The binder, a nanobody, covers a methionine-rich face of CusF, a copper and silver efflux protein from Roseiarcus. This surface takes in a loop, the strand that follows it and a nearby tyrosine. All structures and binding outcomes here are computed, and none has been measured.

Target sequence, possibly one domain of the full protein: MRRLRPVAMAIVALGLATSLAGGQEATSGIFAGHGRVEAVAPGTGALTIVHDDIEGFMPAMEMMYKVKTPDLSRDLRPGDAIDFKIDASTYTVIQVTRVLGAK

Starting binder: QVQLVESGGGLAKPGGSLRLSCVATGTIFKIFKMGWYRQAPGKDRELVAEIFGRSYINYADSVKGRFTISRDDAKNAVYLQMSDLKSEDTAVYYCNIRDQSLLGGALDIGDYWGQGTRVTVSS

Predicted starting complex, target first:
Amino acid sequence: MRRLRPVAMAIVALGLATSLAGGQEATSGIFAGHGRVEAVAPGTGALTIVHDDIEGFMPAMEMMYKVKTPDLSRDLRPGDAIDFKIDASTYTVIQVTRVLGAK
Amino acid sequence: QVQLVESGGGLAKPGGSLRLSCVATGTIFKIFKMGWYRQAPGKDRELVAEIFGRSYINYADSVKGRFTISRDDAKNAVYLQMSDLKSEDTAVYYCNIRDQSLLGGALDIGDYWGQGTRVTVSS
């Protein structure tokens, strides 16, 4: 079970907009994940991934993520198993490696 | 544009119950997180309960066994059933919903908050 920590108890991490009234904790940092590609968006390369638990960030689920550059997902296909790193504050994949012989 | 409307707050006695509701209206694409937060006077806002996806649920330790979060996808609604209320549950309760959309190939994350509903527990 993941627990929110007070380490980010400073002012709002993503946007000090009215939607984040008062004190808050936002997940930040770079997290490693493992999953399978469900879709790659044309143009932007955004990835829909069915992934395992990403401890401290997101439970096992299907989720869409941005890619830092379209090149990261250029050679990915639906069905590919991947290891990836994600910037939690922006929901952006910053590294991805296709896993050959995936388990 | 998305608007969240909370309801169900009010006065309760210790040991009592209240049910909070939050209904999202406007253009919703794919909600991936729904949650309730609270802020007591002079304190920081804290998580009360959250649902990731359809059924992955977390509760704050202080409310486990007393509060139950649930969702209704047909109504884009999230609920908080509060039972065995205590004076330390007195706070303004806020609904939060996170939504993701892929408009024109660009992923956007919507992070929406309600205006809050007050819960007061006193004898």
């Amino acid at each position: 079970m993941r627990r929110l920590r007070p380490v980010a108890m400073a002012i709002v991490a993503l946007g000090l907009a009215t939607s984040l009234a008062g004190g808050q904790e936002a997940t930040s940092g770079i997290f490693a994940g493992h999953g399978r590609v469900e879709a790659v968006a044309p143009g932007t390369g955004a990835l829909t991934i069915v992934h395992d638990d990403i401890e401290g960030f997101m439970p096992a689920m299907e989720m869409m993520y941005k890619v830092k550059t379209p090149d990261l997902s250029r050679d990915l296909r639906p069905g590919d198993a991947i290891d990836f790193k994600i910037d939690a504050s922006t929901y952006t994949v910053i590294q991805v490696t296709r896993v050959l012989g995936a388990k | 544009q998305v608007q969240l409307v909370e309801s169900g707050g009010g006065l309760a006695k210790p040991g009592g119950s209240l049910r909070l509701s939050c209904v999202a209206t406007g253009t919703i694409f794919k909600i991936f997180k729904m949650g309730w937060y609270r802020q007591a006077p002079g304190k920081d806002r804290e998580l009360v309960a959250e649902i990731f996806g359809r059924s992955y649920i977390n509760y704050a330790d202080s409310v486990k066994g007393r509060f139950t979060i649930s969702r209704d996808d047909a109504k884009n609604a999230v609920y908080l059933q509060m039972s065995d209320l205590k004076s330390e549950d007195t706070a303004v309760y806020y609904c939060n919903i996170r939504d993701q959309s892929l408009l024109g190939g660009a992923l956007d994350i919507g992070d929406y908050w309600g205006q809050g509903t007050r819960v007061t527990v006193s004898s």

Residues are numbered sequentially along each chain, without an antibody numbering scheme. In the starting model, the binder's CDR2 meets the target's loop at M58 and P59, and its CDR3 lies along the target's strand from M63 to K66. Both CDR1 and CDR3 reach the target's Y91. Each variant is built on, and compared with, the current lead, which is the best design up to that point.

## Variant 1: F52V

Swap in F52V and the nanobody is predicted to be a weaker binder. In the starting design, F52 of CDR2 rests against the target's M58 and P59, both good partners for an aromatic ring. The variant cannot be placed reliably on the target, so its contacts are unknown. Valine is also hydrophobic, but probably covers less of this loop.

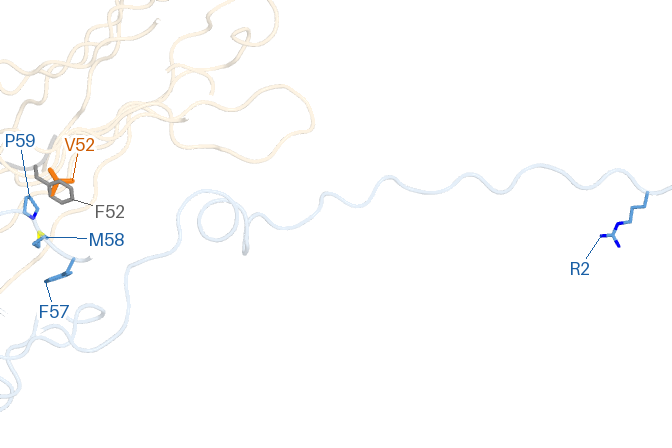
F52V beside the target's F57, M58 and P59, with the old side chain in gray, the new one in orange and target residues in blue. In every panel, a dashed line is a polar contact in that particular model; the discussion ignores those that don't recur across predictions.

## Variant 2: F52R

The predicted outcome of F52R is a large loss of binding. Again there is no dependable pose. Arginine has the length that valine lacks, but it brings a charge to the nonpolar M58 and P59 of the target, which suggests that reach alone cannot replace the ring.

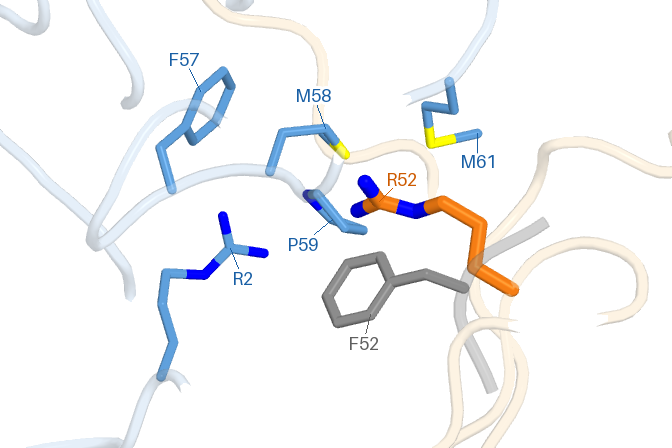
F52R laid onto the earlier design's pose, near the target's F57, M58, P59 and M61.

## Variant 3: A106P

The A106P variant loses much of its predicted affinity. A106, in CDR3, only grazes the target's T44, and the variant's position on the target is uncertain. With so little contact to lose, the backbone is the likelier cause: proline restricts its angles and removes an amide hydrogen, which could distort the loop.

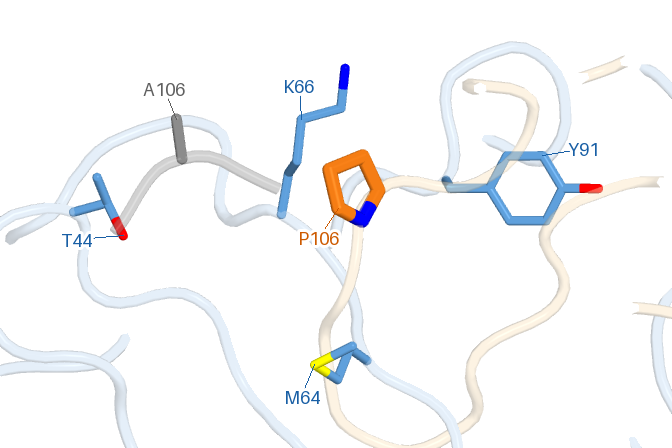
A106P laid onto the earlier design's pose, with the target's T44, M64, K66 and Y91.

## Variant 4: G105N

When you put G105N into the binder, predicted affinity falls. G105 also just brushes the target's T44, and no trustworthy pose emerges with asparagine. Glycine can bend in ways that other residues resist, so this stretch of CDR3 may need its flexibility or its small size.

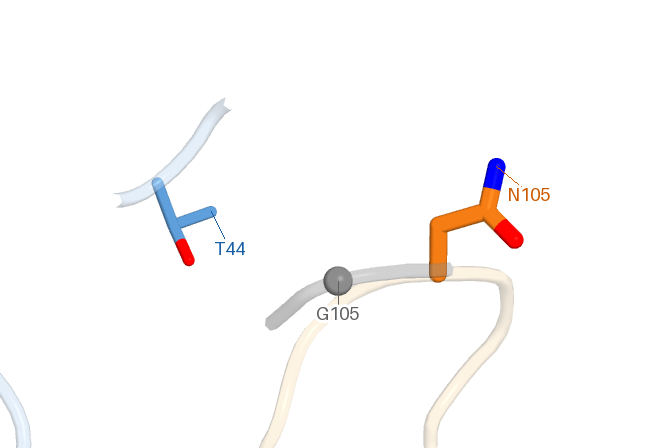
G105N laid onto the earlier design's pose, next to the target's T44.

## Variant 5: F32T

Carrying F32T, the binder is badly impaired in predicted binding. F32, in CDR1, lies against the target's M63 and Y91, linking the strand to the tyrosine. The variant has no settled pose, but a short, partly polar threonine is unlikely to span the same surface. The starting design remains the current lead.

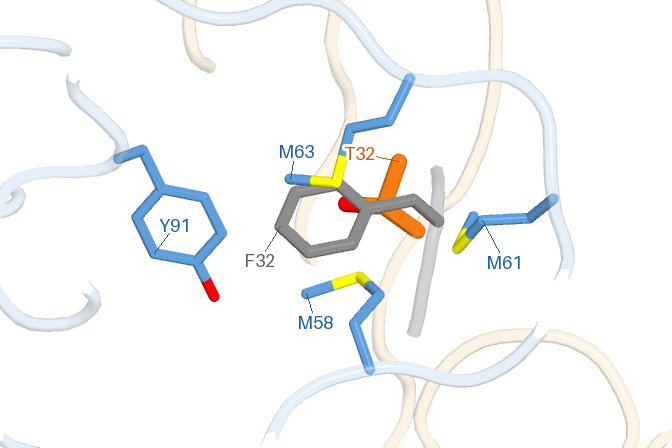
F32T among the target's M58, M61, M63 and Y91.

## Variant 6: R98K

As for R98K, the binder is predicted to bind better. R98, at the base of CDR3, forms a hydrogen bond with the target's Y91, whereas lysine makes only glancing contact there and the binder shifts. The local contacts do not explain the gain, though the slimmer side chain may allow a better overall fit.

R98K is carried forward. In this new lead, the binder's K30 forms a salt bridge with the target's E62, and the backbone of its G105 makes a hydrogen bond to the target's T44.

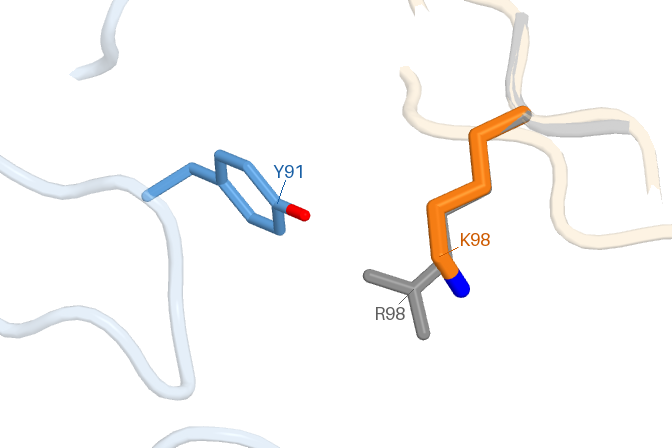
R98K beside the target's Y91.

## Variant 7: Y56R

Swap in Y56R and the nanobody ends up a far weaker binder in the model. Y56 of CDR2 sits against the target's P59, and arginine keeps that contact in a shifted pose. Aromatic faces stack well on proline rings, so a flexible, charged chain probably makes a poorer version of the same contact.

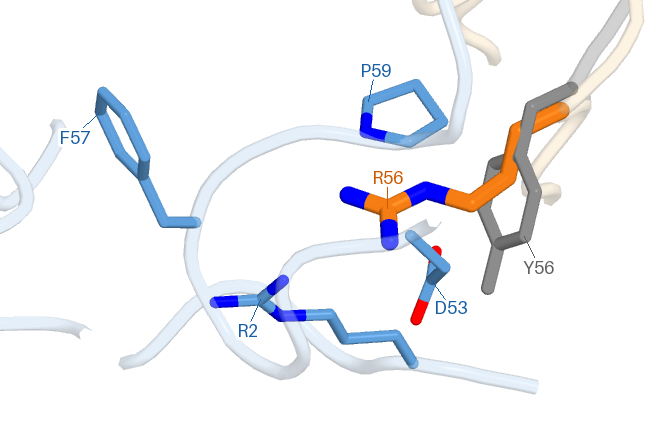
Y56R, with the old binder laid onto the new pose, near the target's D53, F57 and P59.

## Variant 8: F32V

The computed outcome of F32V is a steep loss of binding. As with threonine, no reliable pose replaces the one in which F32 meets the target's M63 and Y91. Valine is close to threonine in shape but fully nonpolar, so the hydroxyl is unlikely to be the main trouble. Both results point to a need for a large side chain, perhaps an aromatic one.

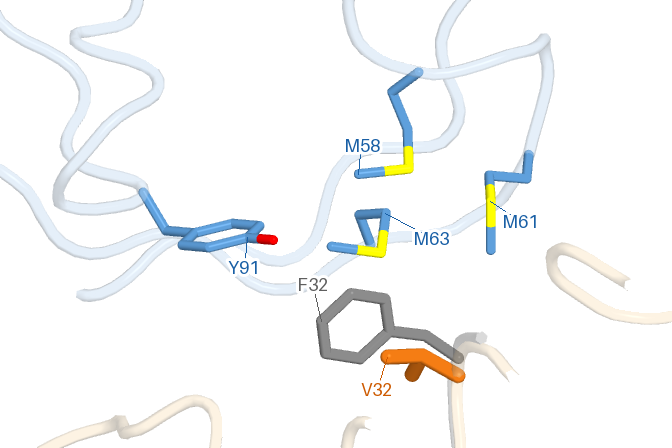
F32V laid onto the earlier design's pose, among the target's M58, M61, M63 and Y91.

## Variant 9: L107I

The L107I variant suffers a large drop in predicted affinity. L107 of CDR3 nestles against the target's M64, Y65 and K66. Isoleucine keeps these partners and adds the target's A46, but the binder moves and its K30 loses the salt bridge to E62. The swap preserves size and hydrophobicity, so shape is the likely issue: branching next to the backbone may seat the loop differently.

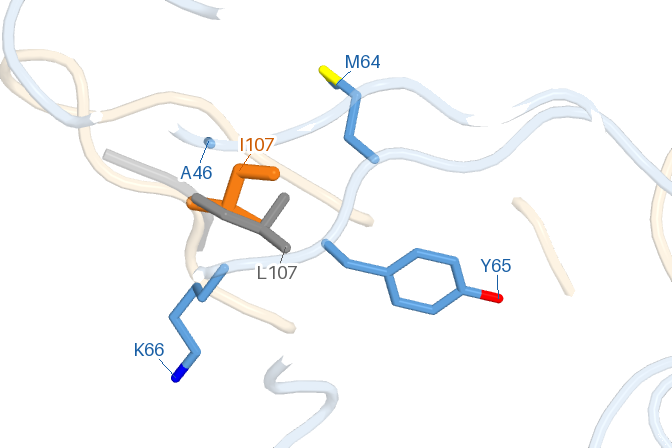
L107I, with the old binder laid onto the new pose, against the target's A46, M64, Y65 and K66.

## Variant 10: L102V

When you put L102V into the binder, modelled affinity falls. Both leucine and valine at this CDR3 position lean on the target's M64, but with valine the pose changes and the K30 salt bridge is again missing. The shorter side chain may have to draw the loop inward to reach the methionine.

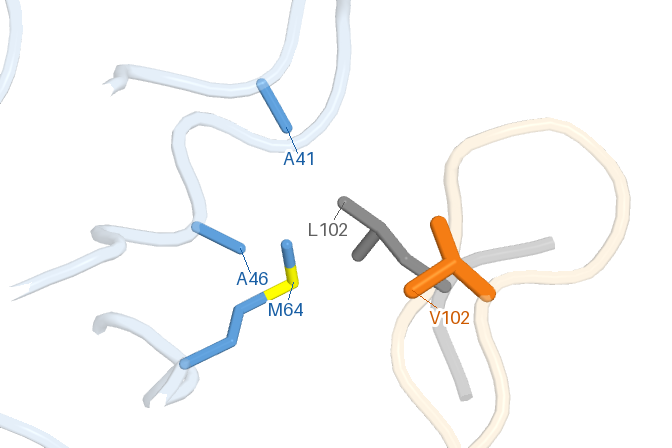
L102V with the target's A41, A46 and M64.

## Variant 11: S101W and L102Y

Carrying S101W and L102Y, the binder is predicted to be impaired relative to the current lead. In CDR3, S101 skims the target's M64, while tryptophan finds no consistent partner. Tyrosine takes over the contact of L102 with M64. The binder shifts, losing both the K30 salt bridge and the G105 hydrogen bond to the target's T44. The added bulk may displace the loop, but the blame cannot be divided between the swaps.

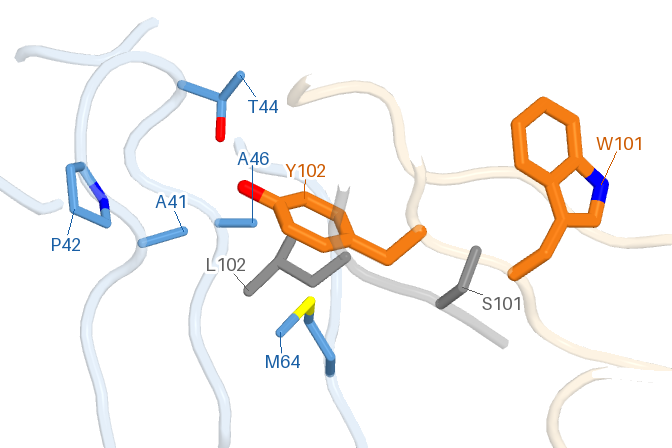
S101W and L102Y near the target's A41, P42, T44, A46 and M64.

## Variant 12: G105S

As for G105S, the binder is expected to bind much worse. The backbone hydrogen bond from G105 to the target's T44 gives way to a faint contact, the pose moves, and the K30 salt bridge goes too. With asparagine also costly, the inference is that even a small side chain interferes with how this backbone approaches the target. The current lead still carries R98K alone.

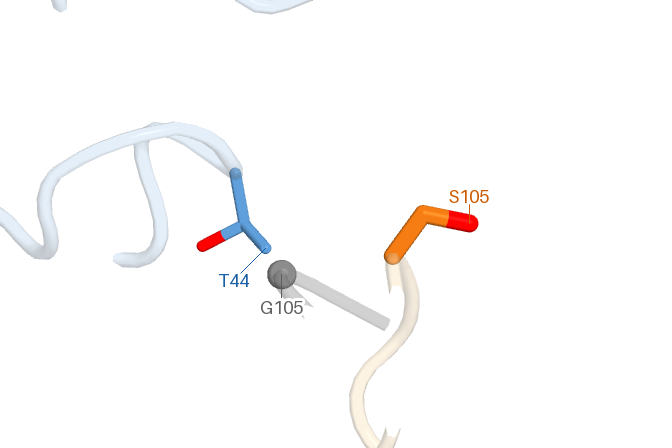
G105S, with the old binder laid onto the new pose, beside the target's T44.

## Variant 13: K30D and A106I

Swap in K30D and A106I and the result is predicted to be a stronger binder. In CDR1, aspartate gives up the salt bridge between K30 and the target's E62 and has no stable partner of its own. In CDR3, isoleucine grazes the target's T44 just as alanine does. The pose shifts, but the contacts do not account for the gain, and neither swap can be credited alone.

The salt bridge is evidently dispensable here, so its loss in earlier variants may be only a symptom of a displaced binder. Position 106 also accepts a larger residue, consistent with proline's problem being its backbone. Both swaps join the lead.

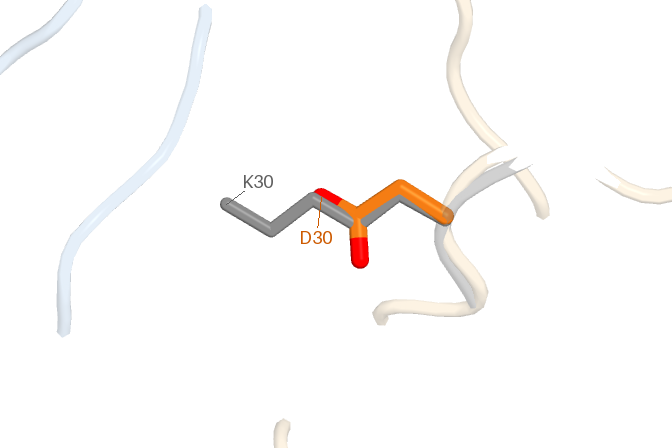
K30D, with the old binder laid onto the new pose and no target residue close enough to be drawn.

## Variant 14: F29S

The predicted outcome of F29S is a gain in binding. Neither phenylalanine nor serine at this CDR1 position has lasting contact with the target. The binder repositions, however, and its F32 now also reaches the target's M58. The effect appears indirect: removing a bulky neighbor may let CDR1 settle with F32 better placed among the methionines. F29S is carried forward.

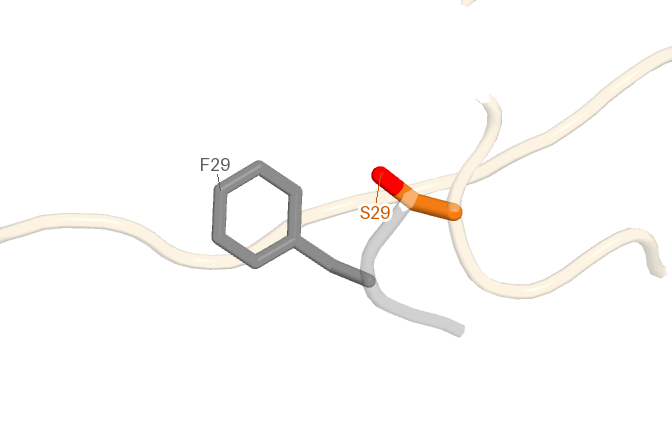
F29S, with no target residue close enough to be drawn.

## Variant 15: G53S

The G53S variant roughly keeps its predicted affinity. The binder's G53, in CDR2, lightly touches the target's M61, and serine loses that contact as the pose adjusts. This glycine seems to contribute little and to have room for a side chain. The swap is not kept.

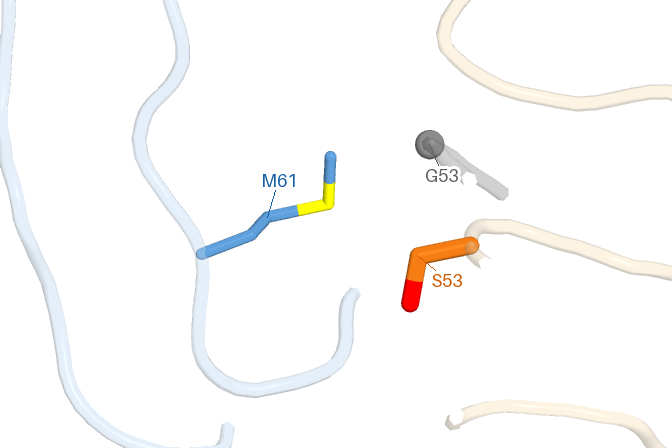
G53S near the target's M61.

## Variant 16: F52V and Y56R

When you put F52V and Y56R into the binder, computed affinity falls. In a shifted pose, valine still meets the target's M58 and P59, while arginine stays on P59 and adds a salt bridge to the target's D53. Each swap is unfavorable alone in an earlier lead, and the new charge pair apparently does not make up for removing both CDR2 rings.

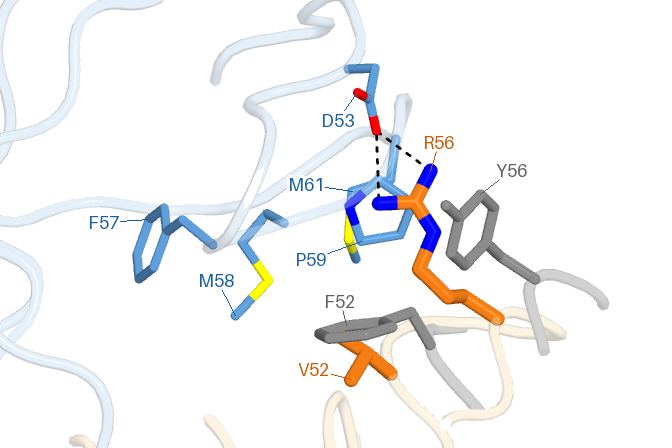
F52V and Y56R with the target's D53, F57, M58, P59 and M61.

## Variant 17: S55D and Y56R

Carrying S55D and Y56R, the binder is impaired in modelled binding. Position 55 of CDR2 has no regular target contact as either serine or aspartate. The pose shifts, and R56 again touches the target's P59 and pairs with its D53. The share due to S55D is unknown, but Y56R is unfavorable in every setting so far, with or without the salt bridge.

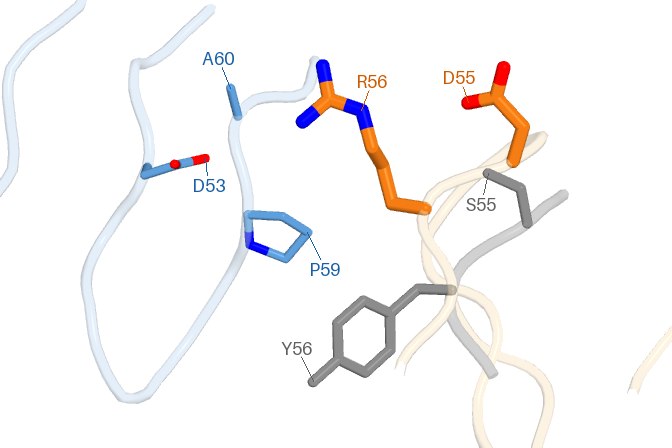
S55D and Y56R near the target's D53, P59 and A60.

## Variant 18: G53K

As for G53K, the binder is predicted to bind about as well as before. Lysine lies against the target's M61, which glycine only skims. The binder also moves, and its framework residue W113 loses the contact it has with the target's E25 in the current lead. These changes may cancel, or both may be minor. As with serine, the position looks tolerant, and the lead is unchanged.

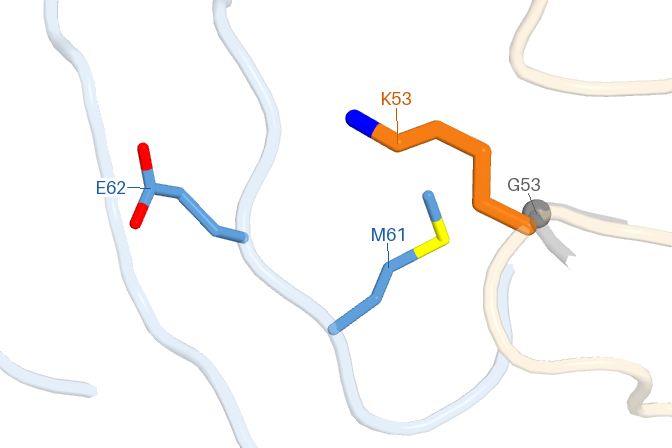
G53K beside the target's M61 and E62.

## Variant 19: F52R and Y112V

Swap in F52R and Y112V and the nanobody is predicted to be a much weaker binder. R52 keeps contact with the target's M58 and forms hydrogen bonds to the backbone of the target's G56 and F57, but leaves P59. Position 112 of CDR3 has no persistent contact before or after.

In the altered pose, the binder's Y56 gains contacts with the target's G56, F57 and M58, while W113 comes off E25. The earlier large loss with F52R alone makes it the likelier cause, although Y112V may contribute. The new contacts do not appear to replace the ring's fit.

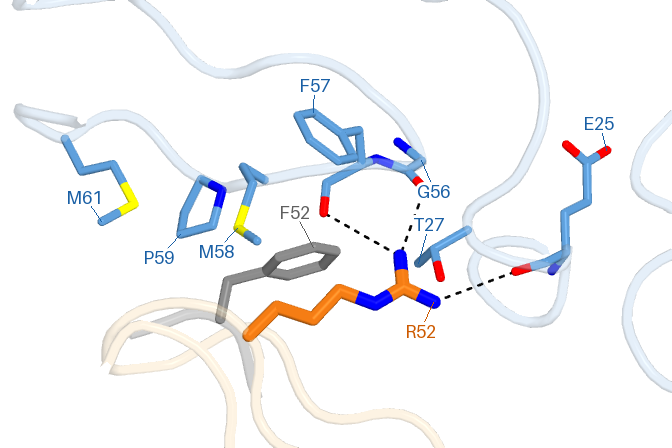
F52R with the target's E25, G56, F57, M58, P59 and M61.

## What this target wants

The best design is variant 14, which carries F29S, K30D, R98K and A106I. It is predicted to bind far better than the starting design, and its interface is modelled with confidence.

Final binder: QVQLVESGGGLAKPGGSLRLSCVATGTISDIFKMGWYRQAPGKDRELVAEIFGRSYINYADSVKGRFTISRDDAKNAVYLQMSDLKSEDTAVYYCNIKDQSLLGGILDIGDYWGQGTRVTVSS

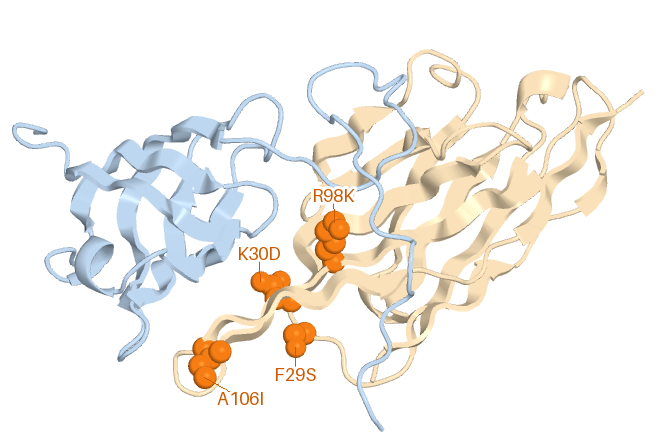
The final complex, with the target in pale blue, the binder in pale orange and the side chains that differ from the start as orange spheres.

The predictions favor aromatic rings over the target's methionines and proline. The binder's F32 covers M58, M63 and Y91, its F52 covers M58 and P59, and its Y56 rests on P59. Small replacements at 32 and 52 fare poorly, as does arginine at 52 and 56, even when it gains polar contacts.

In CDR3, the predictions favor leucine at 102, against the target's A41 and M64, and at 107, against M64, Y65 and K66. They also favor glycine at 105, whose backbone bonds to the target's T44. Several other contacts are untested by any swap: the binder's Q100 lies on M63 and M64 and bonds to the M64 backbone, its I109 meets Y91, and its framework Y37 and W113 meet E25.

The predicted gains come from positions that end up with little or no target contact: serine at 29, lysine at 98, and aspartate at 30 together with isoleucine at 106. Position 53 accepts serine or lysine without benefit. The predictions therefore favor keeping the hydrophobic core and varying the residues around it, while avoiding proline at 106, a side chain at 105, valine at 102, isoleucine at 107, paired aromatics at 101 and 102, and any trade of a core ring for a charge.